The target is the endoribonuclease YicC-like C-terminal domain-containing protein from Polynucleobacter necessarius.

Target sequence: MFATRIDVAEELSRLTTHLDEVERVLKQGGACGKRLDFLMQELNREANTLGSKSAITEVSQASMDLKLLIEQMREQIQNLE

Starting minibinder sequence: SERERRRLRRESRRNAERRLRAVMEEVARAARESDIALLLAKVKALEETVKVAREAVELEAYLSQ

The two are predicted to dock like this:
């Protein structure tokens, strides 16, 4: 039986919004390390909340996959500066 | 039925796994090209991961009505 959980629609929506912005910043080029680092912190926060709020196996796995990729990107972004 | 629900969840999981594997192969290819190409490919992997999560939420909502 699936237990009732808090809806994660807002977190998923904010993740999409932040990812659109990351793509936009990367395609523009220029000195963007601070903006990208801010966006990575926001993505990580939403991924953590997503994992904390969900009982769905696929969502919990997605939370972990997101965190791994985000951390890899943070290291790369630091090297760009 | 419960059997149908389990089948739908299993098929959804397999579909999601195939899609995520494909995008991670893209990441590996981009890594051989440049730092920016790699970051953009990882954005695509993050986007696909969010989509998988959204689809799982929507499937569970559908199966619960």
């Amino acid at each position: 039986m699936f237990a009732t959980r808090i809806d994660v629609a807002e977190e998923l929506s904010r993740l999409t919004t932040h990812l659109d912005e990351v793509e936009r910043v990367l395609k523009q080029g220029g000195a963007c390390g601070k903006r990208l680092d801010f966006l990575m912190q926001e993505l990580n926060r939403e991924a953590n909340t997503l994992g904390s709020k969900s009982a769905i196996t696929e969502v919990s796995q997605a939370s972990m996959d997101l965190k791994l990729l985000i951390e890899q990107m943070r290291e790369q972004i630091q090297n760009l500066e | 039925s419960e059997r149908e629900r389990r089948r739908l969840r299993r098929e959804s999981r397999r579909n999601a796994e195939r899609r995520l594997r494909a995008v991670m192969e893209e990441v590996a290819r981009a890594a051989r090209e440049s730092d920016i190409a790699l970051l953009l490919a990882k954005v695509k992997a993050l986007e696909e991961t969010v989509k998988v999560a959204r689809e799982a939420v929507e499937l569970e909502a559908y199966l619960s009505q």

All structures and outcomes here are computed predictions, and none has been checked by experiment.

## Leu46→Met

What does Leu46→Met, in the binder's second helix, do?

Predicted binding is improved, and this mutant becomes the parent sequence. Methionine keeps leucine's contacts with target Leu19, Leu66, Leu69 and Met73 but loses Ile70. Nearby, binder Val43 gains target Met73 and binder Val50 gains target Leu66, so the flexible side chain may help its neighbours settle.

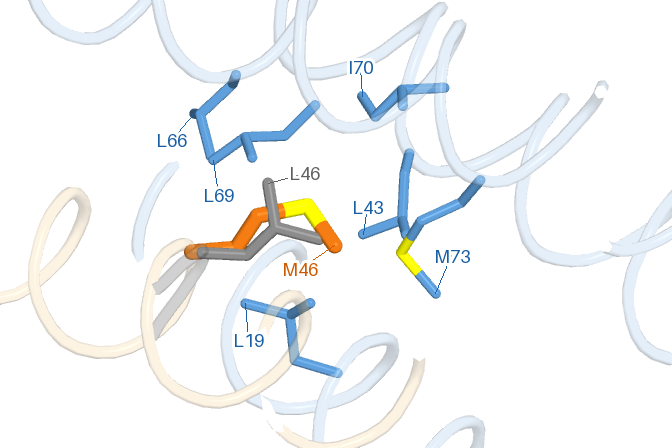
Leu46→Met, with the old side chain in gray, the new one in orange, and target residues including Leu19, Leu66 and Met73 in blue. In every panel, a dashed line is a polar contact in that particular model; the discussion ignores those that don't recur across predictions.

## Glu47→Arg

How does the charge reversal Glu47→Arg fare at the next binder position?

It is predicted to be advantageous and is carried forward. Glutamate sits near the like charges of target Asp20 and Glu23. Arginine forms salt bridges with both while still touching target Leu19, probably turning repulsion into attraction.

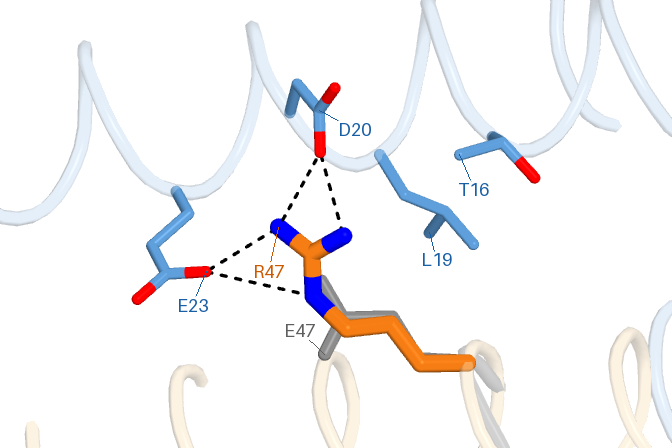
Glu47→Arg with target Thr16, Leu19, Asp20 and Glu23.

## Asp35→Ser

What follows from Asp35→Ser, early in the binder's second helix?

The mutant is a poorer predicted binder, so aspartate stays. Both residues only graze target Gln76 and Leu80, and the contacts do not explain the decline.

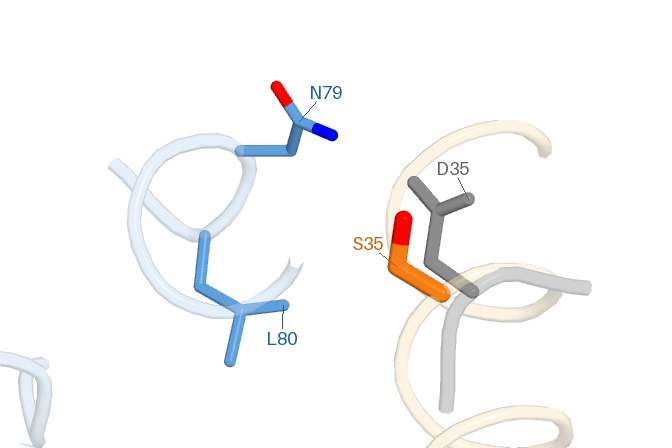
Asp35→Ser near target Asn79 and Leu80.

## Ala22→Pro

How does Ala22→Pro in the binder's first helix affect the design?

Predicted binding is reduced, and alanine is retained. Neither residue makes lasting contact with the target. Proline lacks the backbone hydrogen bond donor that a helix relies on, so it may disturb the binder's own fold.

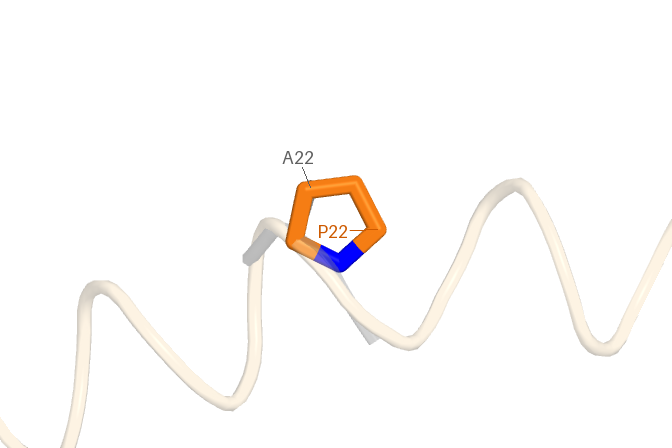
Ala22→Pro, with no target residue near enough to draw.

## Leu39→Phe

What happens when Leu39→Phe puts an aromatic ring on the binder's second helix?

The mutant is expected to be a much weaker binder and is discarded. Phenylalanine keeps leucine's contacts with target Leu26, Met73 and Gln76 and adds Ile77, but binder Val43 loses target Val22. The ring may be too bulky for the surrounding helices to fit closely.

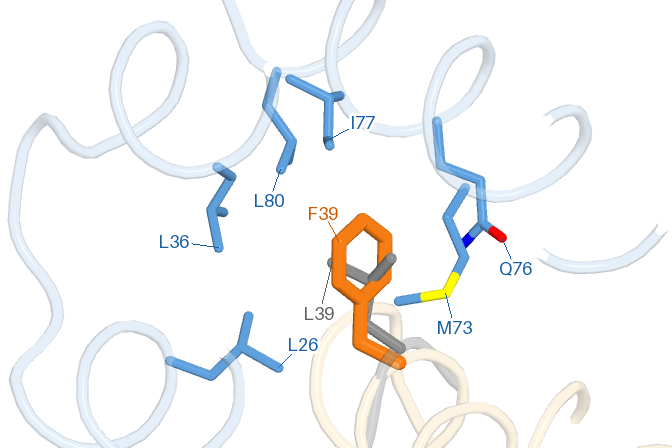
Leu39→Phe among target Leu26, Met73, Gln76 and Ile77.

## Ala61→Val

Near the binder's C terminus, what is the effect of Ala61→Val?

The substitution is predicted to be damaging and is dropped. A glancing contact with target Arg5 gives way to an equally faint one with Ile6, which explains little. Valine's lower helix propensity may contribute.

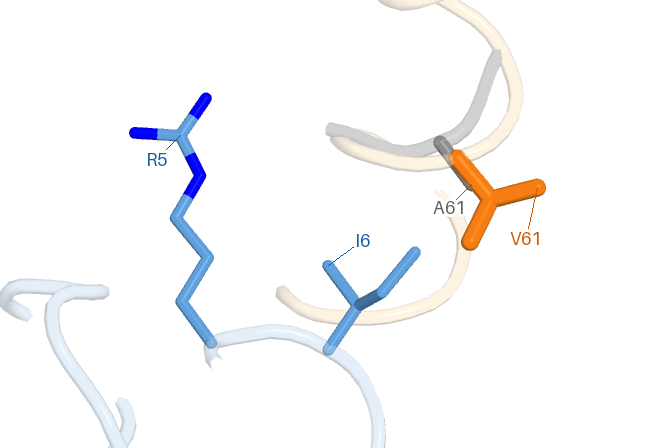
Ala61→Val beside target Arg5 and Ile6.

## Arg54→Val

How does Arg54→Val, on the binder's second helix, compare with the parent sequence?

It is a poorer predicted binder, so arginine remains. Arginine lies against target Leu12 and hydrogen bonds to that residue's backbone and to Thr16. Valine preserves only the nonpolar contact, suggesting that the polar tip matters. Binder Lys42 also loses its hydrogen bond to target Gln76.

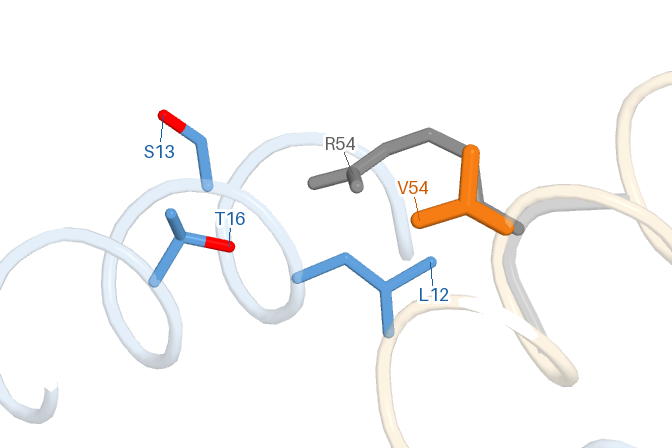
Arg54→Val with target Leu12, Ser13 and Thr16.

## Leu40→Met

What comes of Leu40→Met, an exchange of hydrophobic residues on the same binder helix?

Predicted binding is reduced, and leucine is kept. Leucine rests against target Leu26 and Lys27, whereas methionine meets Glu23 and Leu26. Binder Arg54 also loses its hydrogen bond to the backbone of target Leu12, so the helix may sit less well.

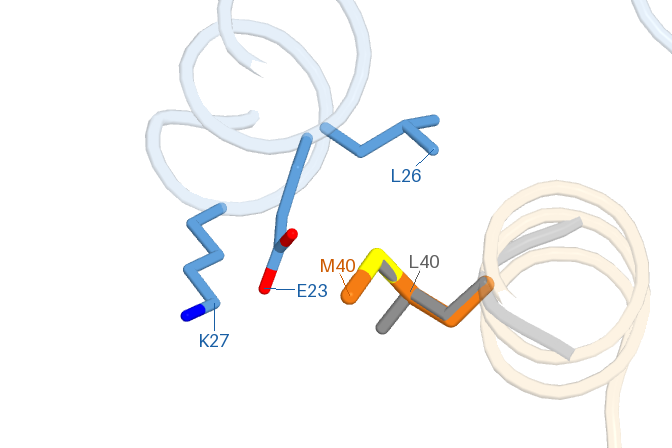
Leu40→Met near target Glu23, Leu26 and Lys27.

## Lys42→Arg

What does Lys42→Arg, which preserves the binder's charge, do?

This mutant is expected to be a stronger binder and becomes the parent sequence. Arginine keeps the hydrogen bonds to target Gln72 and Gln76 and the contact with Met73. It gives up target Leu69, which binder Ala45 now touches. The backbone of binder Asp35 gains a hydrogen bond to target Gln76, and binder Ile36 reaches target Leu26, so the benefit may come from the surrounding fit.

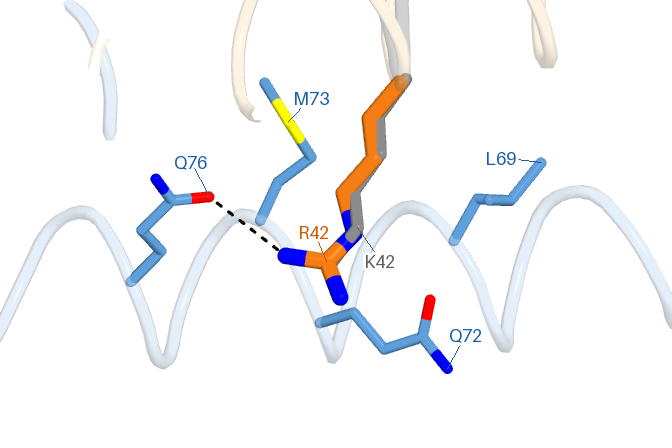
Lys42→Arg with target Leu69, Gln72, Met73 and Gln76.

## Ala56→Tyr

How does the binder respond to Ala56→Tyr, late in its second helix?

Predicted binding is essentially unchanged, and the parent sequence stands. Both residues touch only target Glu58, so the ring appears to find no new partner.

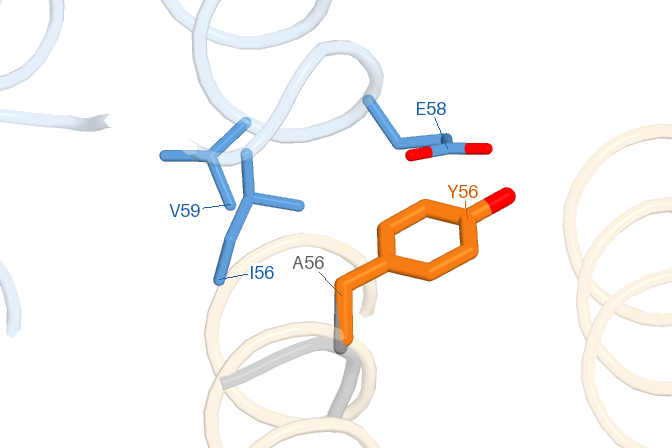
Ala56→Tyr beside target Ile56, Glu58 and Val59.

## Arg54→Glu

What is the result of Arg54→Glu in the binder?

It is predicted to be severely damaging and is not kept. Like valine, glutamate touches target Leu12 but loses the hydrogen bonds to its backbone and to Thr16. The larger penalty may reflect a negative charge near a backbone carbonyl that needs a donor.

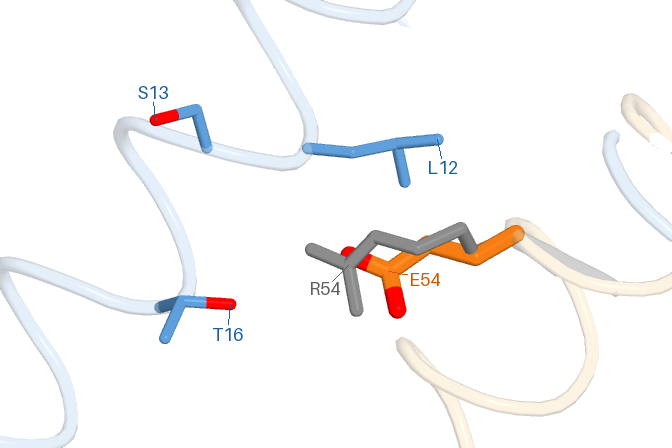
Arg54→Glu with target Leu12, Ser13 and Thr16.

## Val57→Met

What happens when Val57→Met lengthens a side chain near the binder's end?

The substitution is predicted to be tolerated, but is not adopted. Methionine trades target Arg5 for Asp7, Val8, Ala9, Leu12 and Ile56. Meanwhile binder Arg54 loses its hydrogen bonds to the target, which may cancel the value of the broader contact.

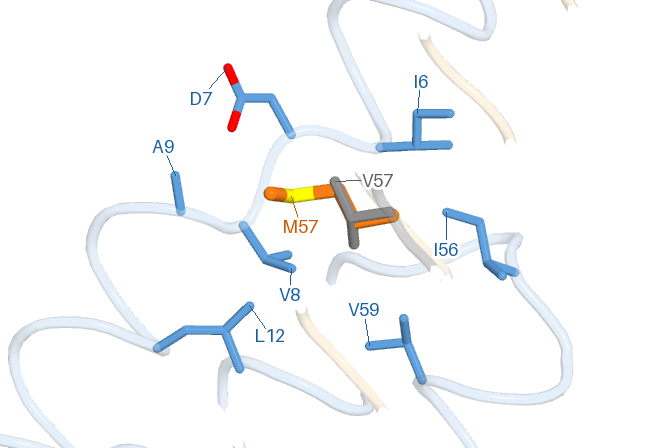
Val57→Met among target Asp7, Val8, Ala9, Leu12 and Ile56.

## Val43→Thr

How does Val43→Thr, which adds a hydroxyl to the binder's second helix, fare?

Predicted binding is about the same, so valine stays. Valine only skims the target in the parent sequence, while threonine touches target Val22. Their similar shapes probably make them interchangeable at this loosely fitted site.

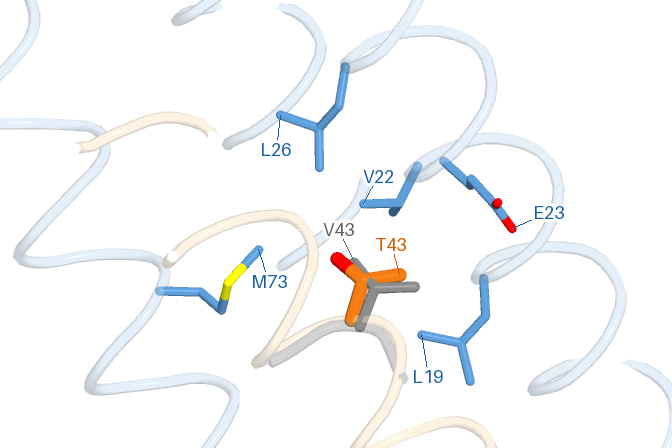
Val43→Thr with target Leu19, Val22, Glu23, Leu26 and Met73.

## Thr49→Leu

What does Thr49→Leu do midway along the binder's second helix?

It leaves predicted binding largely unchanged and is not carried forward. Leucine adds target Asp65 to threonine's contacts with Ala62 and Leu66. However, binder Met24 and Ala45 lose target Leu69, and binder Val50 loses target Leu66, so gains and losses may balance.

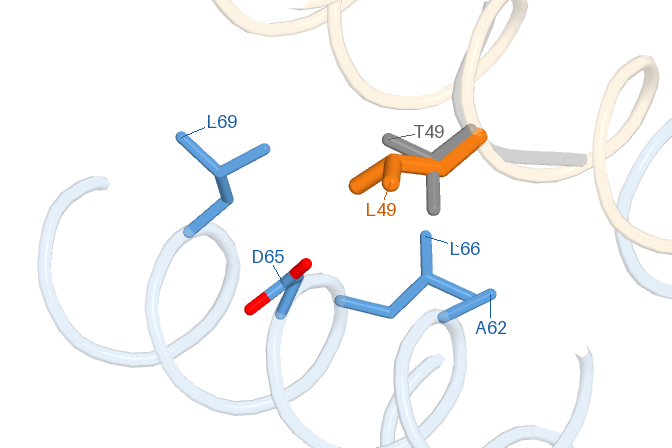
Thr49→Leu near target Ala62, Asp65, Leu66 and Leu69.

## Arg47→Asp

How does a binder with Arg47→Asp compare with the parent sequence?

It is a far poorer predicted binder, and arginine is retained. The salt bridges to target Asp20 and Glu23 vanish along with the Leu19 contact, and aspartate lies near the like charge of Asp20. Together with the glutamate result, this suggests that the acidic patch favors a positive partner.

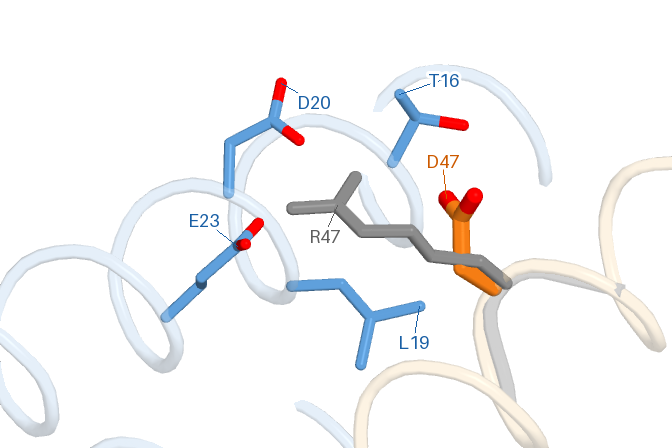
Arg47→Asp with target Thr16, Leu19, Asp20 and Glu23.

## Met46→Leu

What happens when Met46→Leu restores the binder's original residue?

The reversal is predicted to be tolerated, with little difference, and methionine stays. Leucine keeps target Leu19, Leu66 and Leu69 but loses Leu43 and Met73. Methionine's earlier advantage may therefore depend on its neighbours, since binder positions 42 and 47 now hold arginine.

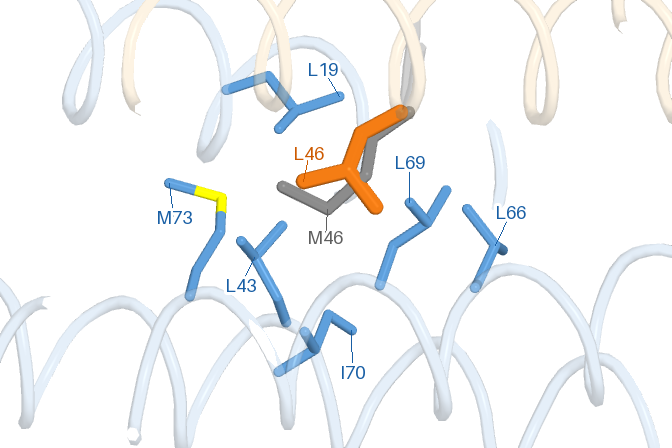
Met46→Leu among target Leu19, Leu43, Leu66, Leu69 and Met73.

## Ala45→Asp

What is the effect of Ala45→Asp at the adjacent binder position?

Predicted binding is sharply reduced, so alanine remains. Both residues touch target Leu69, but holding a charge against that nonpolar side chain probably costs favorable interactions with water. Binder Met24 also loses target Leu69, and the salt bridge from binder Arg13 to target Glu58 disappears.

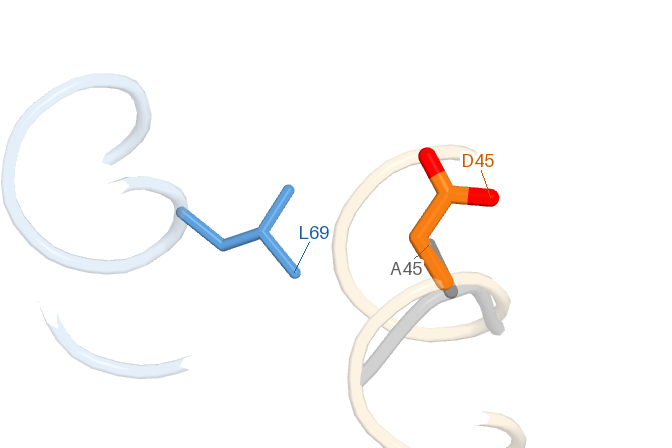
Ala45→Asp beside target Leu69.

## Ala61→Gly

What follows when Ala61→Gly removes a methyl group from the binder?

The mutant is expected to be a weaker binder and is set aside. Alanine rests against target Arg5 in this parent sequence, while glycine scarcely reaches it. Glycine and valine both favor helices less than alanine does, which could account for both results.

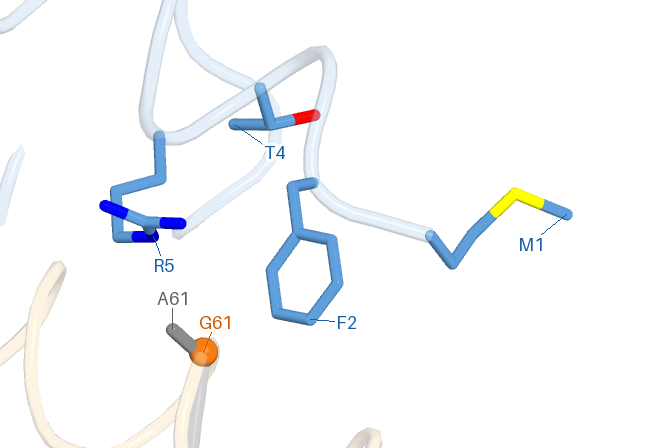
Ala61→Gly near target Met1, Phe2, Thr4 and Arg5.

## The resulting design

The best design combines Leu46→Met, Glu47→Arg and Lys42→Arg. It is a far better predicted binder than the starting sequence, and its interface is modelled with confidence.

Final sequence: SERERRRLRRESRRNAERRLRAVMEEVARAARESDIALLLARVKAMRETVKVAREAVELEAYLSQ

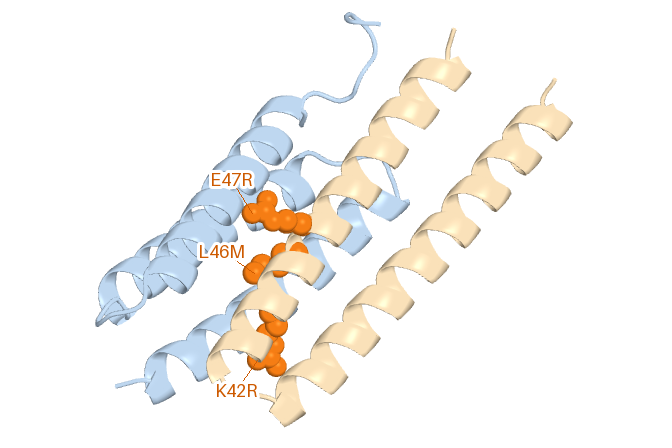
The final complex, with the target in pale blue, the binder in pale orange, and the side chains that differ from the start as orange spheres.

Against this target, the predictions favor a helix with a hydrophobic face bordered by long, positive side chains. Binder Leu39, Leu40, Met46 and Val50 cover a nonpolar surface that includes target Leu19, Leu26, Leu66, Leu69 and Met73. Leucine serves about as well at position 46 once the neighbouring arginines are present.

Arginine is the preferred residue among those tried at three binder positions: 47, facing target Asp20 and Glu23; 42, bonding to target Gln72 and Gln76; and 54, bonding to target Thr16 and the Leu12 backbone. Alanine suits binder positions 45 and 61, and aspartate is favored over serine at 35. Positions 43, 49, 56 and 57 accept the substitutions tried without predicted gain.

The predictions argue most strongly against acidic residues at binder positions 45, 47 and 54 and phenylalanine at 39. They also disfavor valine at 54, methionine at 40, and poor helix formers at 22 and 61, even where these make little or no contact with the target.